# Antibody substitutions against a heavy-metal-associated domain

The target was a heavy-metal-associated domain-containing protein from Sphingobacterium sp., possibly a single domain of the full protein. The site covered its N-terminus, exposed strands, and neighbouring loops and helices.

Target sequence: MESKELQFKTNLNCAGCVSKVSADLNSVDGIREWHVDTTHADKILTVKSEGVSEEEIIEMIKKKGFRAFGL

Starting antibody Fv: VH: EVQLVQSGAEVKKPGESLKISCKGSGYTFTKHYLGWVRQMPGKGLEWMGIIDPRKSDTRYSPSFQGQVTISADKSISTAYLQWSSLKASDTAMYYCARGNKKPNEMVFWGQGTLVTVSS VL: DIVMTQSPDSLAVSLGERATINCKSSQSILFKKSGINYLAWYQQKPGQPPKLLIYWASELASGVPDRFSGSGSGTDFTLTISSLQAEDVAVYYCQQRYDFPYTFGQGTKVEIK

In silico complex, binder last:
Amino acid sequence: MESKELQFKTNLNCAGCVSKVSADLNSVDGIREWHVDTTHADKILTVKSEGVSEEEIIEMIKKKGFRAFGL
Amino acid sequence: EVQLVQSGAEVKKPGESLKISCKGSGYTFTKHYLGWVRQMPGKGLEWMGIIDPRKSDTRYSPSFQGQVTISADKSISTAYLQWSSLKASDTAMYYCARGNKKPNEMVFWGQGTLVTVSS
Amino acid sequence: DIVMTQSPDSLAVSLGERATINCKSSQSILFKKSGINYLAWYQQKPGQPPKLLIYWASELASGVPDRFSGSGSGTDFTLTISSLQAEDVAVYYCQQRYDFPYTFGQGTKVEIK
């Protein structure tokens, strides 16, 4: 189990979009912190992860109808 | 109601193996990490390690790496702490605990398992 | 490892008086992006598992009396019991949950003077 800070480009364009993923991200123990900078052109999602992979986070975002690409 | 129920007290001799258990109920076992904490007699709390029961992915405190094995059987909602060869210095109370990370975070603790290792 | 150091090791306080326990981390446990300090306080009475009192340095856990409060940021943290009650006799531990391993302080025993 590794501790990492992960970053993603996303299409989470507004607070409403962020709120649609919020419950799922908050339900995962290994996602210690997350934040979306919606003022950034790339809508950067930053995650403090403990044991949660980049691919798992991308899949969670996809299931809610959004996109994420690891940086 | 979230509950963590641990196996009963153990009296062992040095060199014996031991596996103690922590059964979770009242929640989806695979959705929460579970940790182990040691407390030697008259001493403070020591964080031993953590497991993701879904993946069986673990992280140990350096002090406990290679000294114990943390595992889980998700089919029966049970985590384990295991020694291949006990030492007298393993005499302690052992707690399992489930952490939360969000507002109104609640930390649920098992009742503890007293392990006594003496010749 | 982040070392957590409590002071004092033991404390005797008269009923109804203020008890103050300090906890210092060997490095900052403030996550700057969220402004959260990953510091918890626990109470442990003899023969019982620990009980969470405070999380994120200053947030009162559910069911904990409001005479308990936490303060501090970065490396220096304080647990305060504003008016000590008989049932507050216990050992108190800080713990950082900022990074692995999630280390505890050595404990502070609180007694009635």

All structures and binding effects here were predicted by a model, and experiments might show something different.

The prefixes H: and L: mark the antibody's heavy and light chains, and unprefixed residues belong to the target. Numbering runs sequentially along each chain and follows no antibody scheme. Each variant was built on and compared with the current lead, initially the starting Fv.

## Around Met1, Arg32 and Glu50

Given H: tyrosine 33 to glutamate together with L: phenylalanine 100 to arginine, the model expected greatly diminished binding. H:Tyr33 had rested against Met1, Asp29 and Gly30 and hydrogen-bonded to the Glu50 backbone, while L:Phe100 lay against Met1 and Glu50. The variant adopted a different pose, with salt bridges from H:Glu33 to Arg32 and from L:Arg100 to Glu50, and with L:Arg100 near the like-charged Arg32. These ion pairs apparently could not replace the aromatic packing, though neither substitution could be blamed alone.

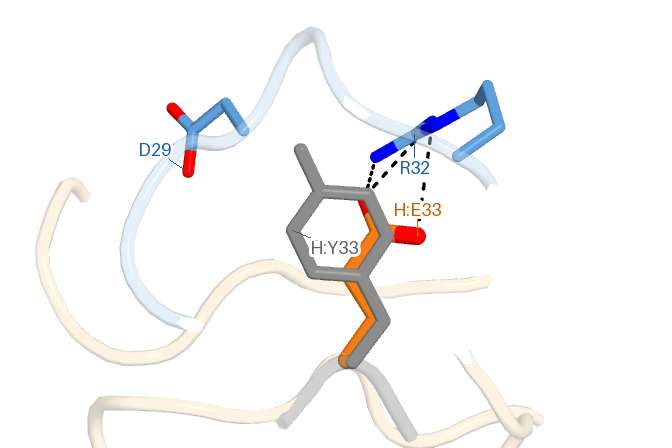
H: tyrosine 33 to glutamate near Asp29 and Arg32, with the old binder overlaid on the new pose (old side chain gray, new orange, target residues blue). These views use one predicted model apiece and draw its polar contacts as dashes; the text counts only contacts that most of the models share.

If tested, H: aspartate 52 to proline was predicted to fall far behind the current lead. H:Asp52 had only grazed Met1, yet the variant could not be placed reliably on the target. Proline restricts the backbone and may have distorted CDR-H2. The starting Fv remained the lead.

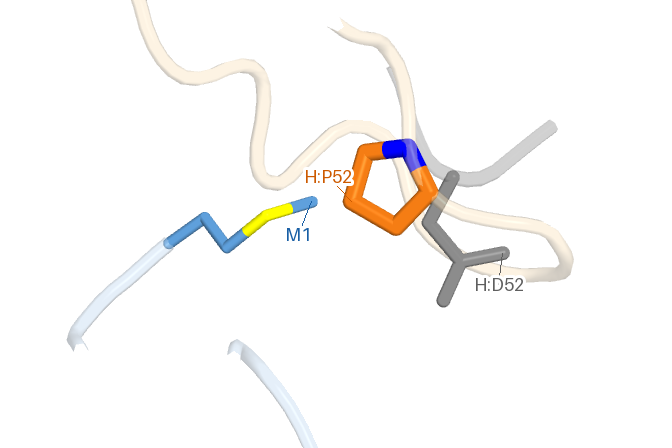
H: aspartate 52 to proline beside Met1, overlaid on the earlier pose.

For L: tyrosine 102 to arginine, the computed call was improved binding. The CDR-L3 tyrosine had hydrogen-bonded to Arg32 and Glu50, whereas arginine formed a salt bridge with Glu50. That pairing seemed to outweigh both the nearby positive charge of Arg32 and the loss of L:Lys33's salt bridge to Glu5 and packing against Thr46. This variant became the current lead.

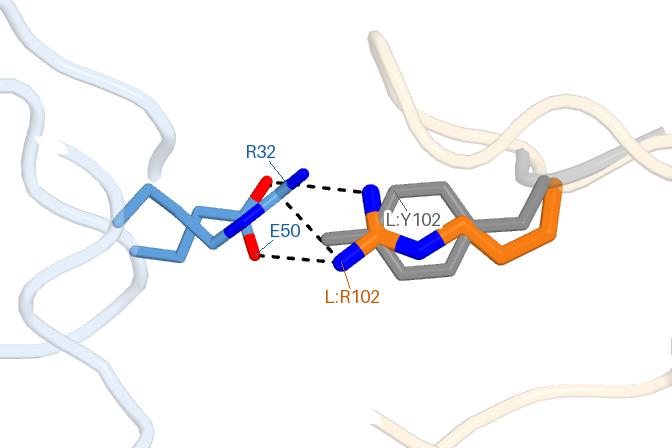
L: tyrosine 102 to arginine, with Arg32 and Glu50.

## Light-chain packing surfaces

The predicted outcome of L: phenylalanine 31 to arginine was a large loss of affinity. The ring had lain against Glu33 and Lys48, and no dependable pose emerged with arginine. A long, positive side chain may have been hard to accommodate near Lys48 and Arg32.

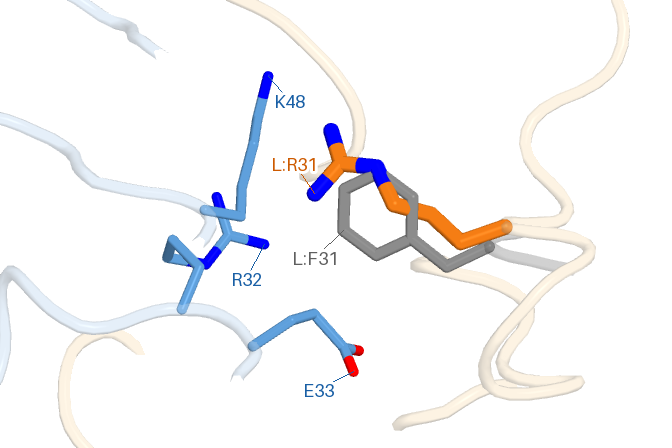
L: phenylalanine 31 to arginine near Arg32, Glu33 and Lys48, overlaid on the earlier pose.

Given L: lysine 33 to isoleucine plus L: phenylalanine 100 to tyrosine, the model expected much weaker binding. In the lead, L:Lys33 only brushed His35, while L:Phe100 sat against Met1 and Glu50. The variant's placement was uncertain, so the effects of a branched side chain in CDR-L1 and an added hydroxyl in CDR-L3 remained unexplained and inseparable.

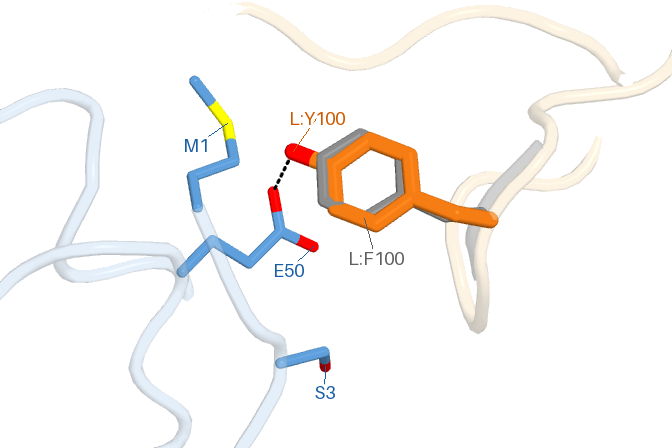
L: phenylalanine 100 to tyrosine, with Met1, Ser3 and Glu50.

## The N-terminus and the Asp29 loop

H: aspartate 57 to threonine was predicted to come out behind the current lead. Aspartate had hydrogen-bonded to the Met1 backbone and packed against that residue, while threonine hardly reached it. The carboxylate probably suited the target's N-terminus better than a neutral, branched side chain did.

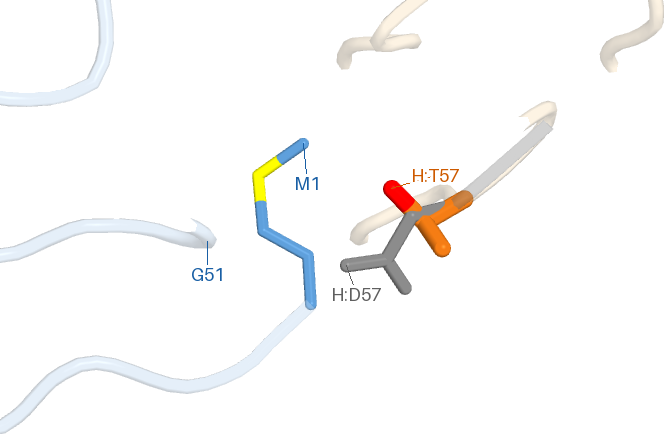
H: aspartate 57 to threonine, with Met1 and Gly51.

For H: asparagine 104 to arginine, the computed call was greatly weakened binding. The asparagine had made no consistent target contact. Arginine reached from CDR-H3 to hydrogen-bond with the backbones of Asn26, Val28 and Ile31 and to lie against Asp29. These added contacts did not explain the loss.

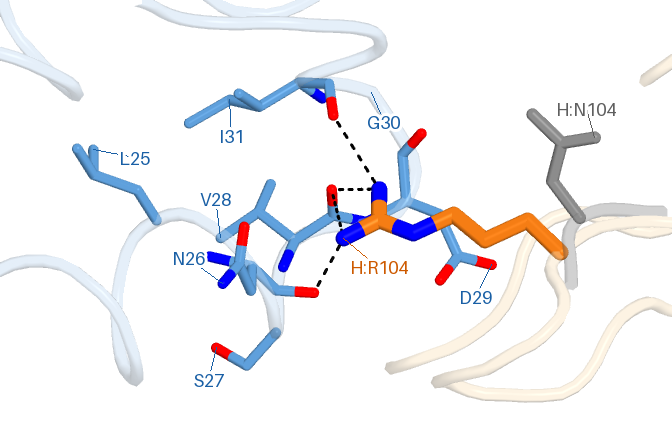
H: asparagine 104 to arginine beside the target segment from Leu25 to Ile31.

The predicted outcome of L: aspartate 99 to glycine was a steep drop in affinity. The aspartate had only marginal contact with Ser3, but the glycine variant found no reliable pose. Added flexibility may have unsettled CDR-L3, including the adjacent L:Phe100.

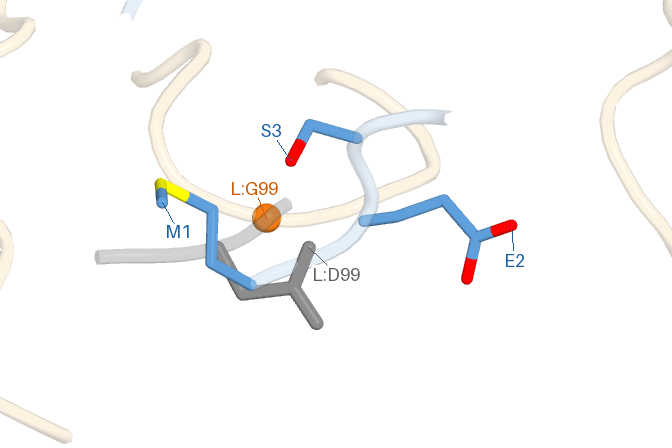
L: aspartate 99 to glycine, with Met1, Glu2 and Ser3.

Given H: glycine 99 to asparagine, the model expected essentially unaltered binding. Both residues merely skimmed Asp29, suggesting room for a side chain that gained nothing useful. The substitution was not kept.

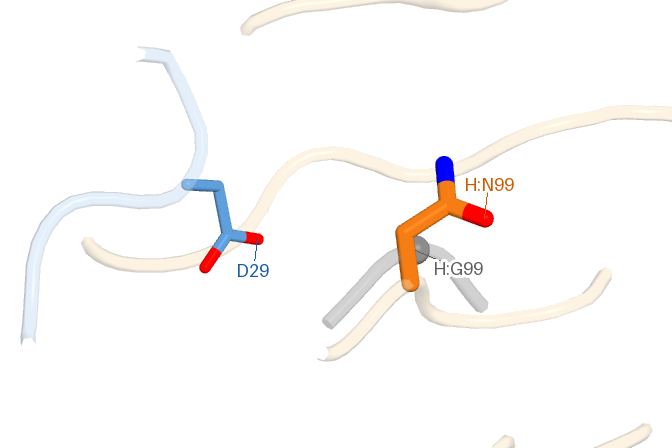
H: glycine 99 to asparagine beside Asp29.

## CDR-H2 along Met1 and Glu56

If tested, H: threonine 58 to valine was expected to finish about level with the current lead. Both residues made the same backbone-to-backbone hydrogen bond with Met1, which plausibly made the threonine hydroxyl dispensable. H:Lys101 gained a hydrogen bond to the Arg32 backbone, but the lead stayed as it was.

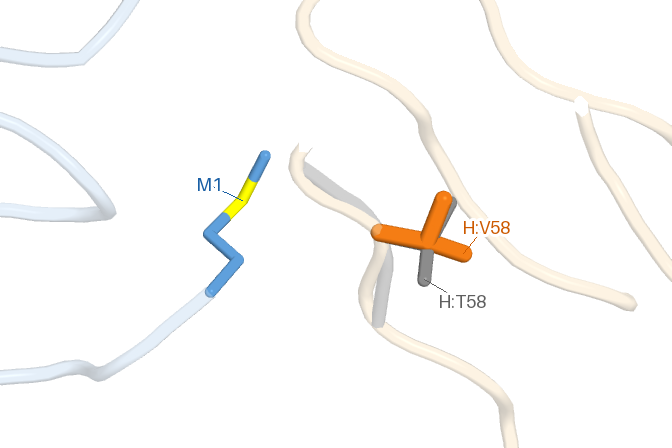
H: threonine 58 to valine beside Met1.

For H: lysine 55 to glutamine, the model's call was far weaker binding. Lysine had formed a salt bridge with Glu56 and a hydrogen bond to the Gly51 backbone, and the variant could not be positioned with confidence. Glutamine can donate hydrogen bonds but is shorter and neutral, so charge and reach probably mattered here.

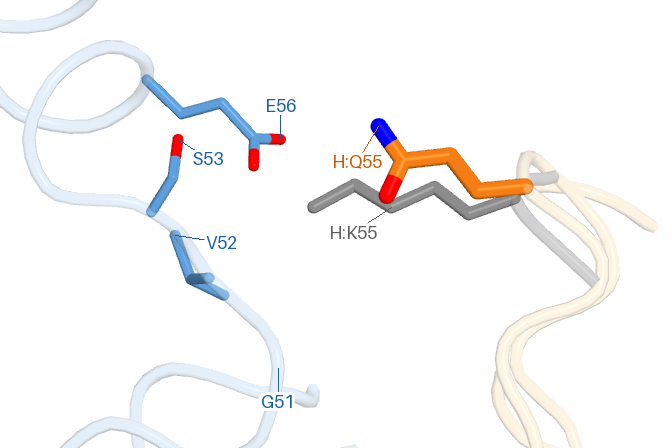
H: lysine 55 to glutamine near Gly51, Val52, Ser53 and Glu56, overlaid on the earlier pose.

The predicted outcome of H: aspartate 52 to glycine was a large loss of affinity. As with proline, no trustworthy pose emerged, despite the aspartate's minimal contact with Met1. Losses with both a rigid and a flexible replacement suggested that the aspartate itself helped organize CDR-H2.

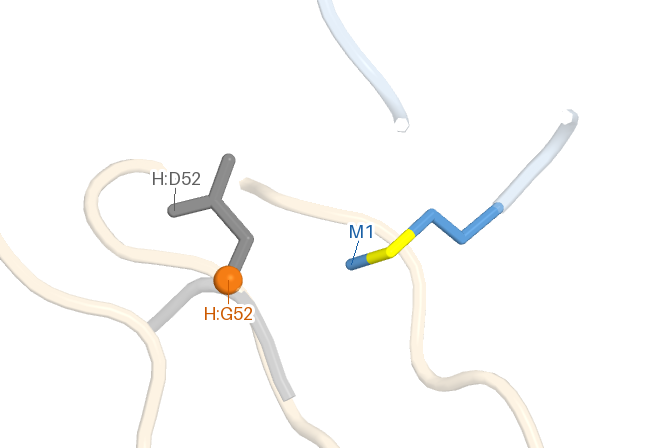
H: aspartate 52 to glycine beside Met1, overlaid on the earlier pose.

## From Asp29 to Glu33

Given H: tyrosine 33 to histidine, the model expected diminished binding. Histidine kept the packing against Met1 and Asp29 and the hydrogen bond from its own backbone to Asp29. It lost the Gly30 contact and the bond to the Glu50 backbone, although L:Lys33 regained contact with Thr46. The smaller ring seemed to do only part of tyrosine's job.

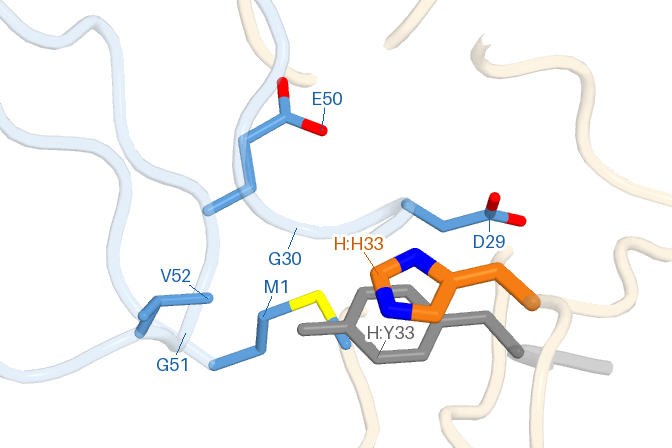
H: tyrosine 33 to histidine, with Met1, Asp29, Gly30 and Glu50.

L: serine 34 to histidine was predicted to trail the current lead by a wide margin. Serine had hydrogen-bonded to Glu33, and the variant had no well-defined placement. A ring may have been too bulky where a small hydroxyl met the target strand.

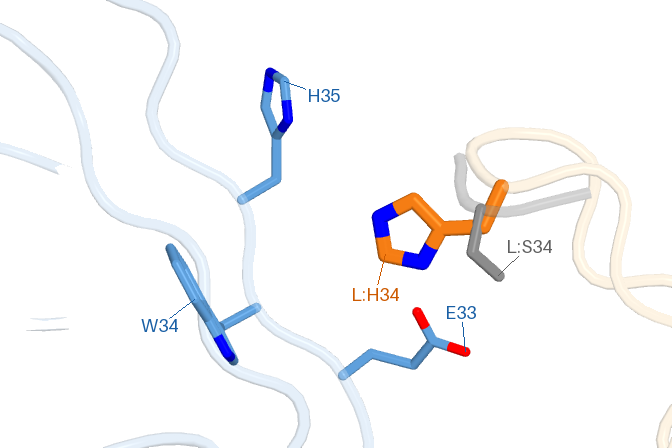
L: serine 34 to histidine near Glu33, Trp34 and His35, overlaid on the earlier pose.

For H: tyrosine 33 to arginine with H: asparagine 100 to glutamine, the computed call was severely weakened binding. Tyrosine had linked Met1, the Asp29 loop and Glu50, whereas H:Asn100 only grazed Asp29. The variant gave no reliable pose. Losing tyrosine was a plausible cause, in line with the histidine result, but the glutamine may also have contributed. The lead still carried only L:Arg102 as a change.

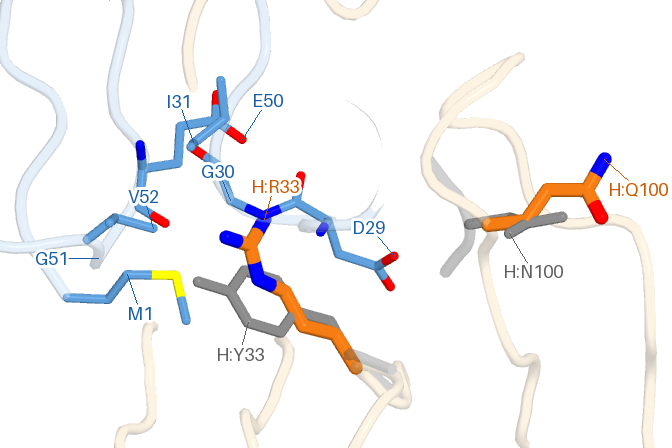
H: tyrosine 33 to arginine and H: asparagine 100 to glutamine near Met1, Asp29, Gly30 and Glu50, overlaid on the earlier pose.

## The strand face and the Asn26 edge

The predicted outcome of L: phenylalanine 31 to glycine with L: tyrosine 38 to aspartate was a gain of affinity. Glycine gave up the ring's packing against Glu33 and Lys48, retaining only a slight touch on Glu33. L:Asp38 traded tyrosine's packing against Arg32 and Glu33, and its hydrogen bond to Glu33, for a salt bridge with Arg32. Elsewhere, the H:Asn100 backbone bonded to Arg32, L:Lys33 settled against Thr46, and L:Ser34 packed against Glu33.

An acidic partner for Arg32 may have eased its proximity to L:Arg102, and glycine may have let CDR-L1 sit closer, but neither substitution was tested alone. The ring at L:31 was dispensable in this setting, suggesting that the earlier loss there owed something to arginine itself. Both substitutions entered the current lead.

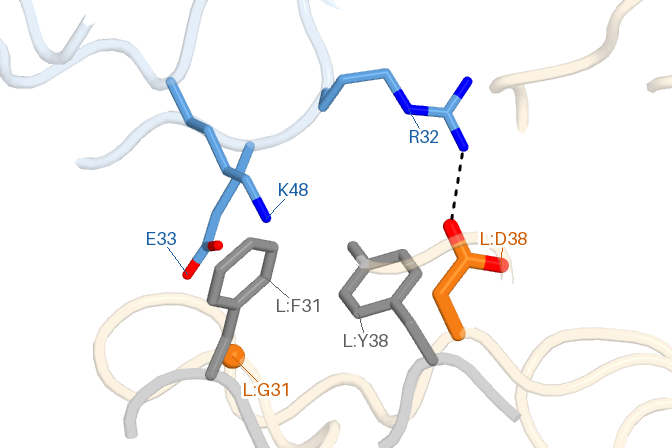
L: phenylalanine 31 to glycine and L: tyrosine 38 to aspartate, with Arg32, Glu33 and Lys48.

Given H: lysine 102 to isoleucine, the model expected reduced binding. Lysine had leaned on Asn26, while isoleucine held no lasting target contact. The H:Asn100 backbone bond to Arg32 and the L:Lys33 packing against Thr46 also disappeared. A shorter, branched hydrophobe may have suited this polar edge poorly, and lysine was retained.

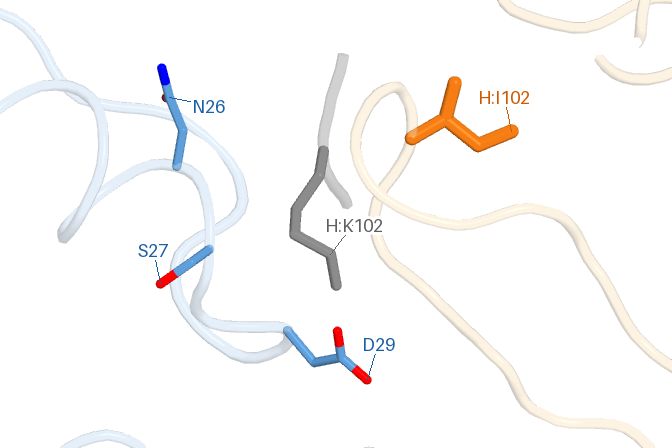
H: lysine 102 to isoleucine, with Asn26, Ser27 and Asp29.

If tested, L: lysine 33 to tryptophan was predicted to come out ahead of the current lead. Lysine had packed against and hydrogen-bonded to Thr46. Tryptophan spread across Glu5, Glu33, His35 and Thr46 and hydrogen-bonded to Glu5, while its backbone and that of L:Lys32 bonded to Glu33. The broad indole, with its hydrogen-bond donor, apparently matched this polar strand surface. Isoleucine, tried earlier in a pair, offered neither feature. Tryptophan was carried forward.

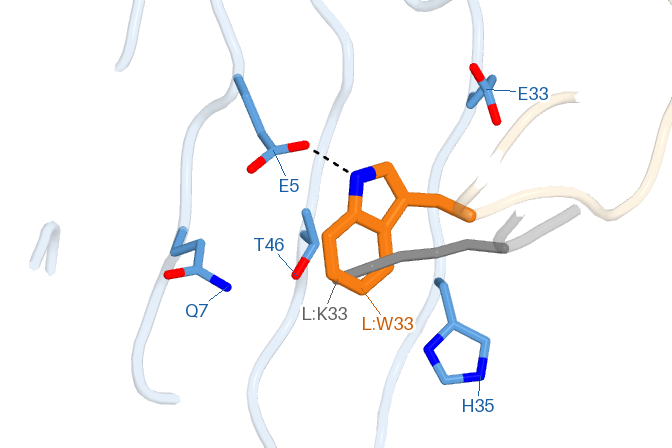
L: lysine 33 to tryptophan, with Glu5, Gln7, Glu33, His35 and Thr46.

## The whole interface

That variant was the best overall, with a confidently modelled interface and predicted binding far better than the start. It carried L:Gly31, L:Trp33, L:Asp38 and L:Arg102, and its heavy chain was unchanged.

Final Fv: VH: EVQLVQSGAEVKKPGESLKISCKGSGYTFTKHYLGWVRQMPGKGLEWMGIIDPRKSDTRYSPSFQGQVTISADKSISTAYLQWSSLKASDTAMYYCARGNKKPNEMVFWGQGTLVTVSS VL: DIVMTQSPDSLAVSLGERATINCKSSQSILGKWSGINDLAWYQQKPGQPPKLLIYWASELASGVPDRFSGSGSGTDFTLTISSLQAEDVAVYYCQQRYDFPRTFGQGTKVEIK

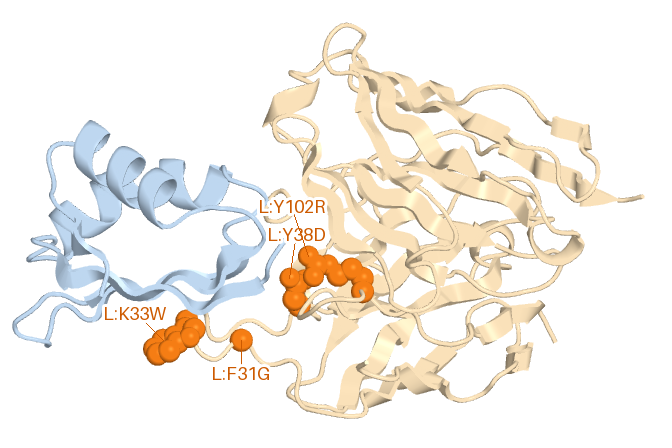
The final complex, with the target pale blue, the binder pale orange and side chains that differ from the start as orange spheres.

On the heavy chain, the predictions favored tyrosine at H:33 to span Met1, the Asp29 loop and Glu50, aspartate at H:57 against Met1, and a long, positive side chain at H:55 facing Glu56. Lysine was preferred to isoleucine at H:102, although its Asn26 contact was not evident in the final complex.

On the light chain, they favored complementary charges, with L:Arg102 for Glu50 and L:Asp38 for Arg32, the latter tested only alongside L:Gly31. The strand face was best served by a broad aromatic donor at L:33 and a small hydroxyl at L:34. L:Phe100 stayed against Met1 and Glu50, though it was only ever replaced in paired substitutions.

The predictions argued against arginine at L:31 or H:104, histidine at L:34, and replacing H:Asp52 or L:Asp99 with residues that alter backbone flexibility, even though those aspartates made little direct contact. Valine at H:58 and asparagine at H:99 were tolerated without predicted benefit.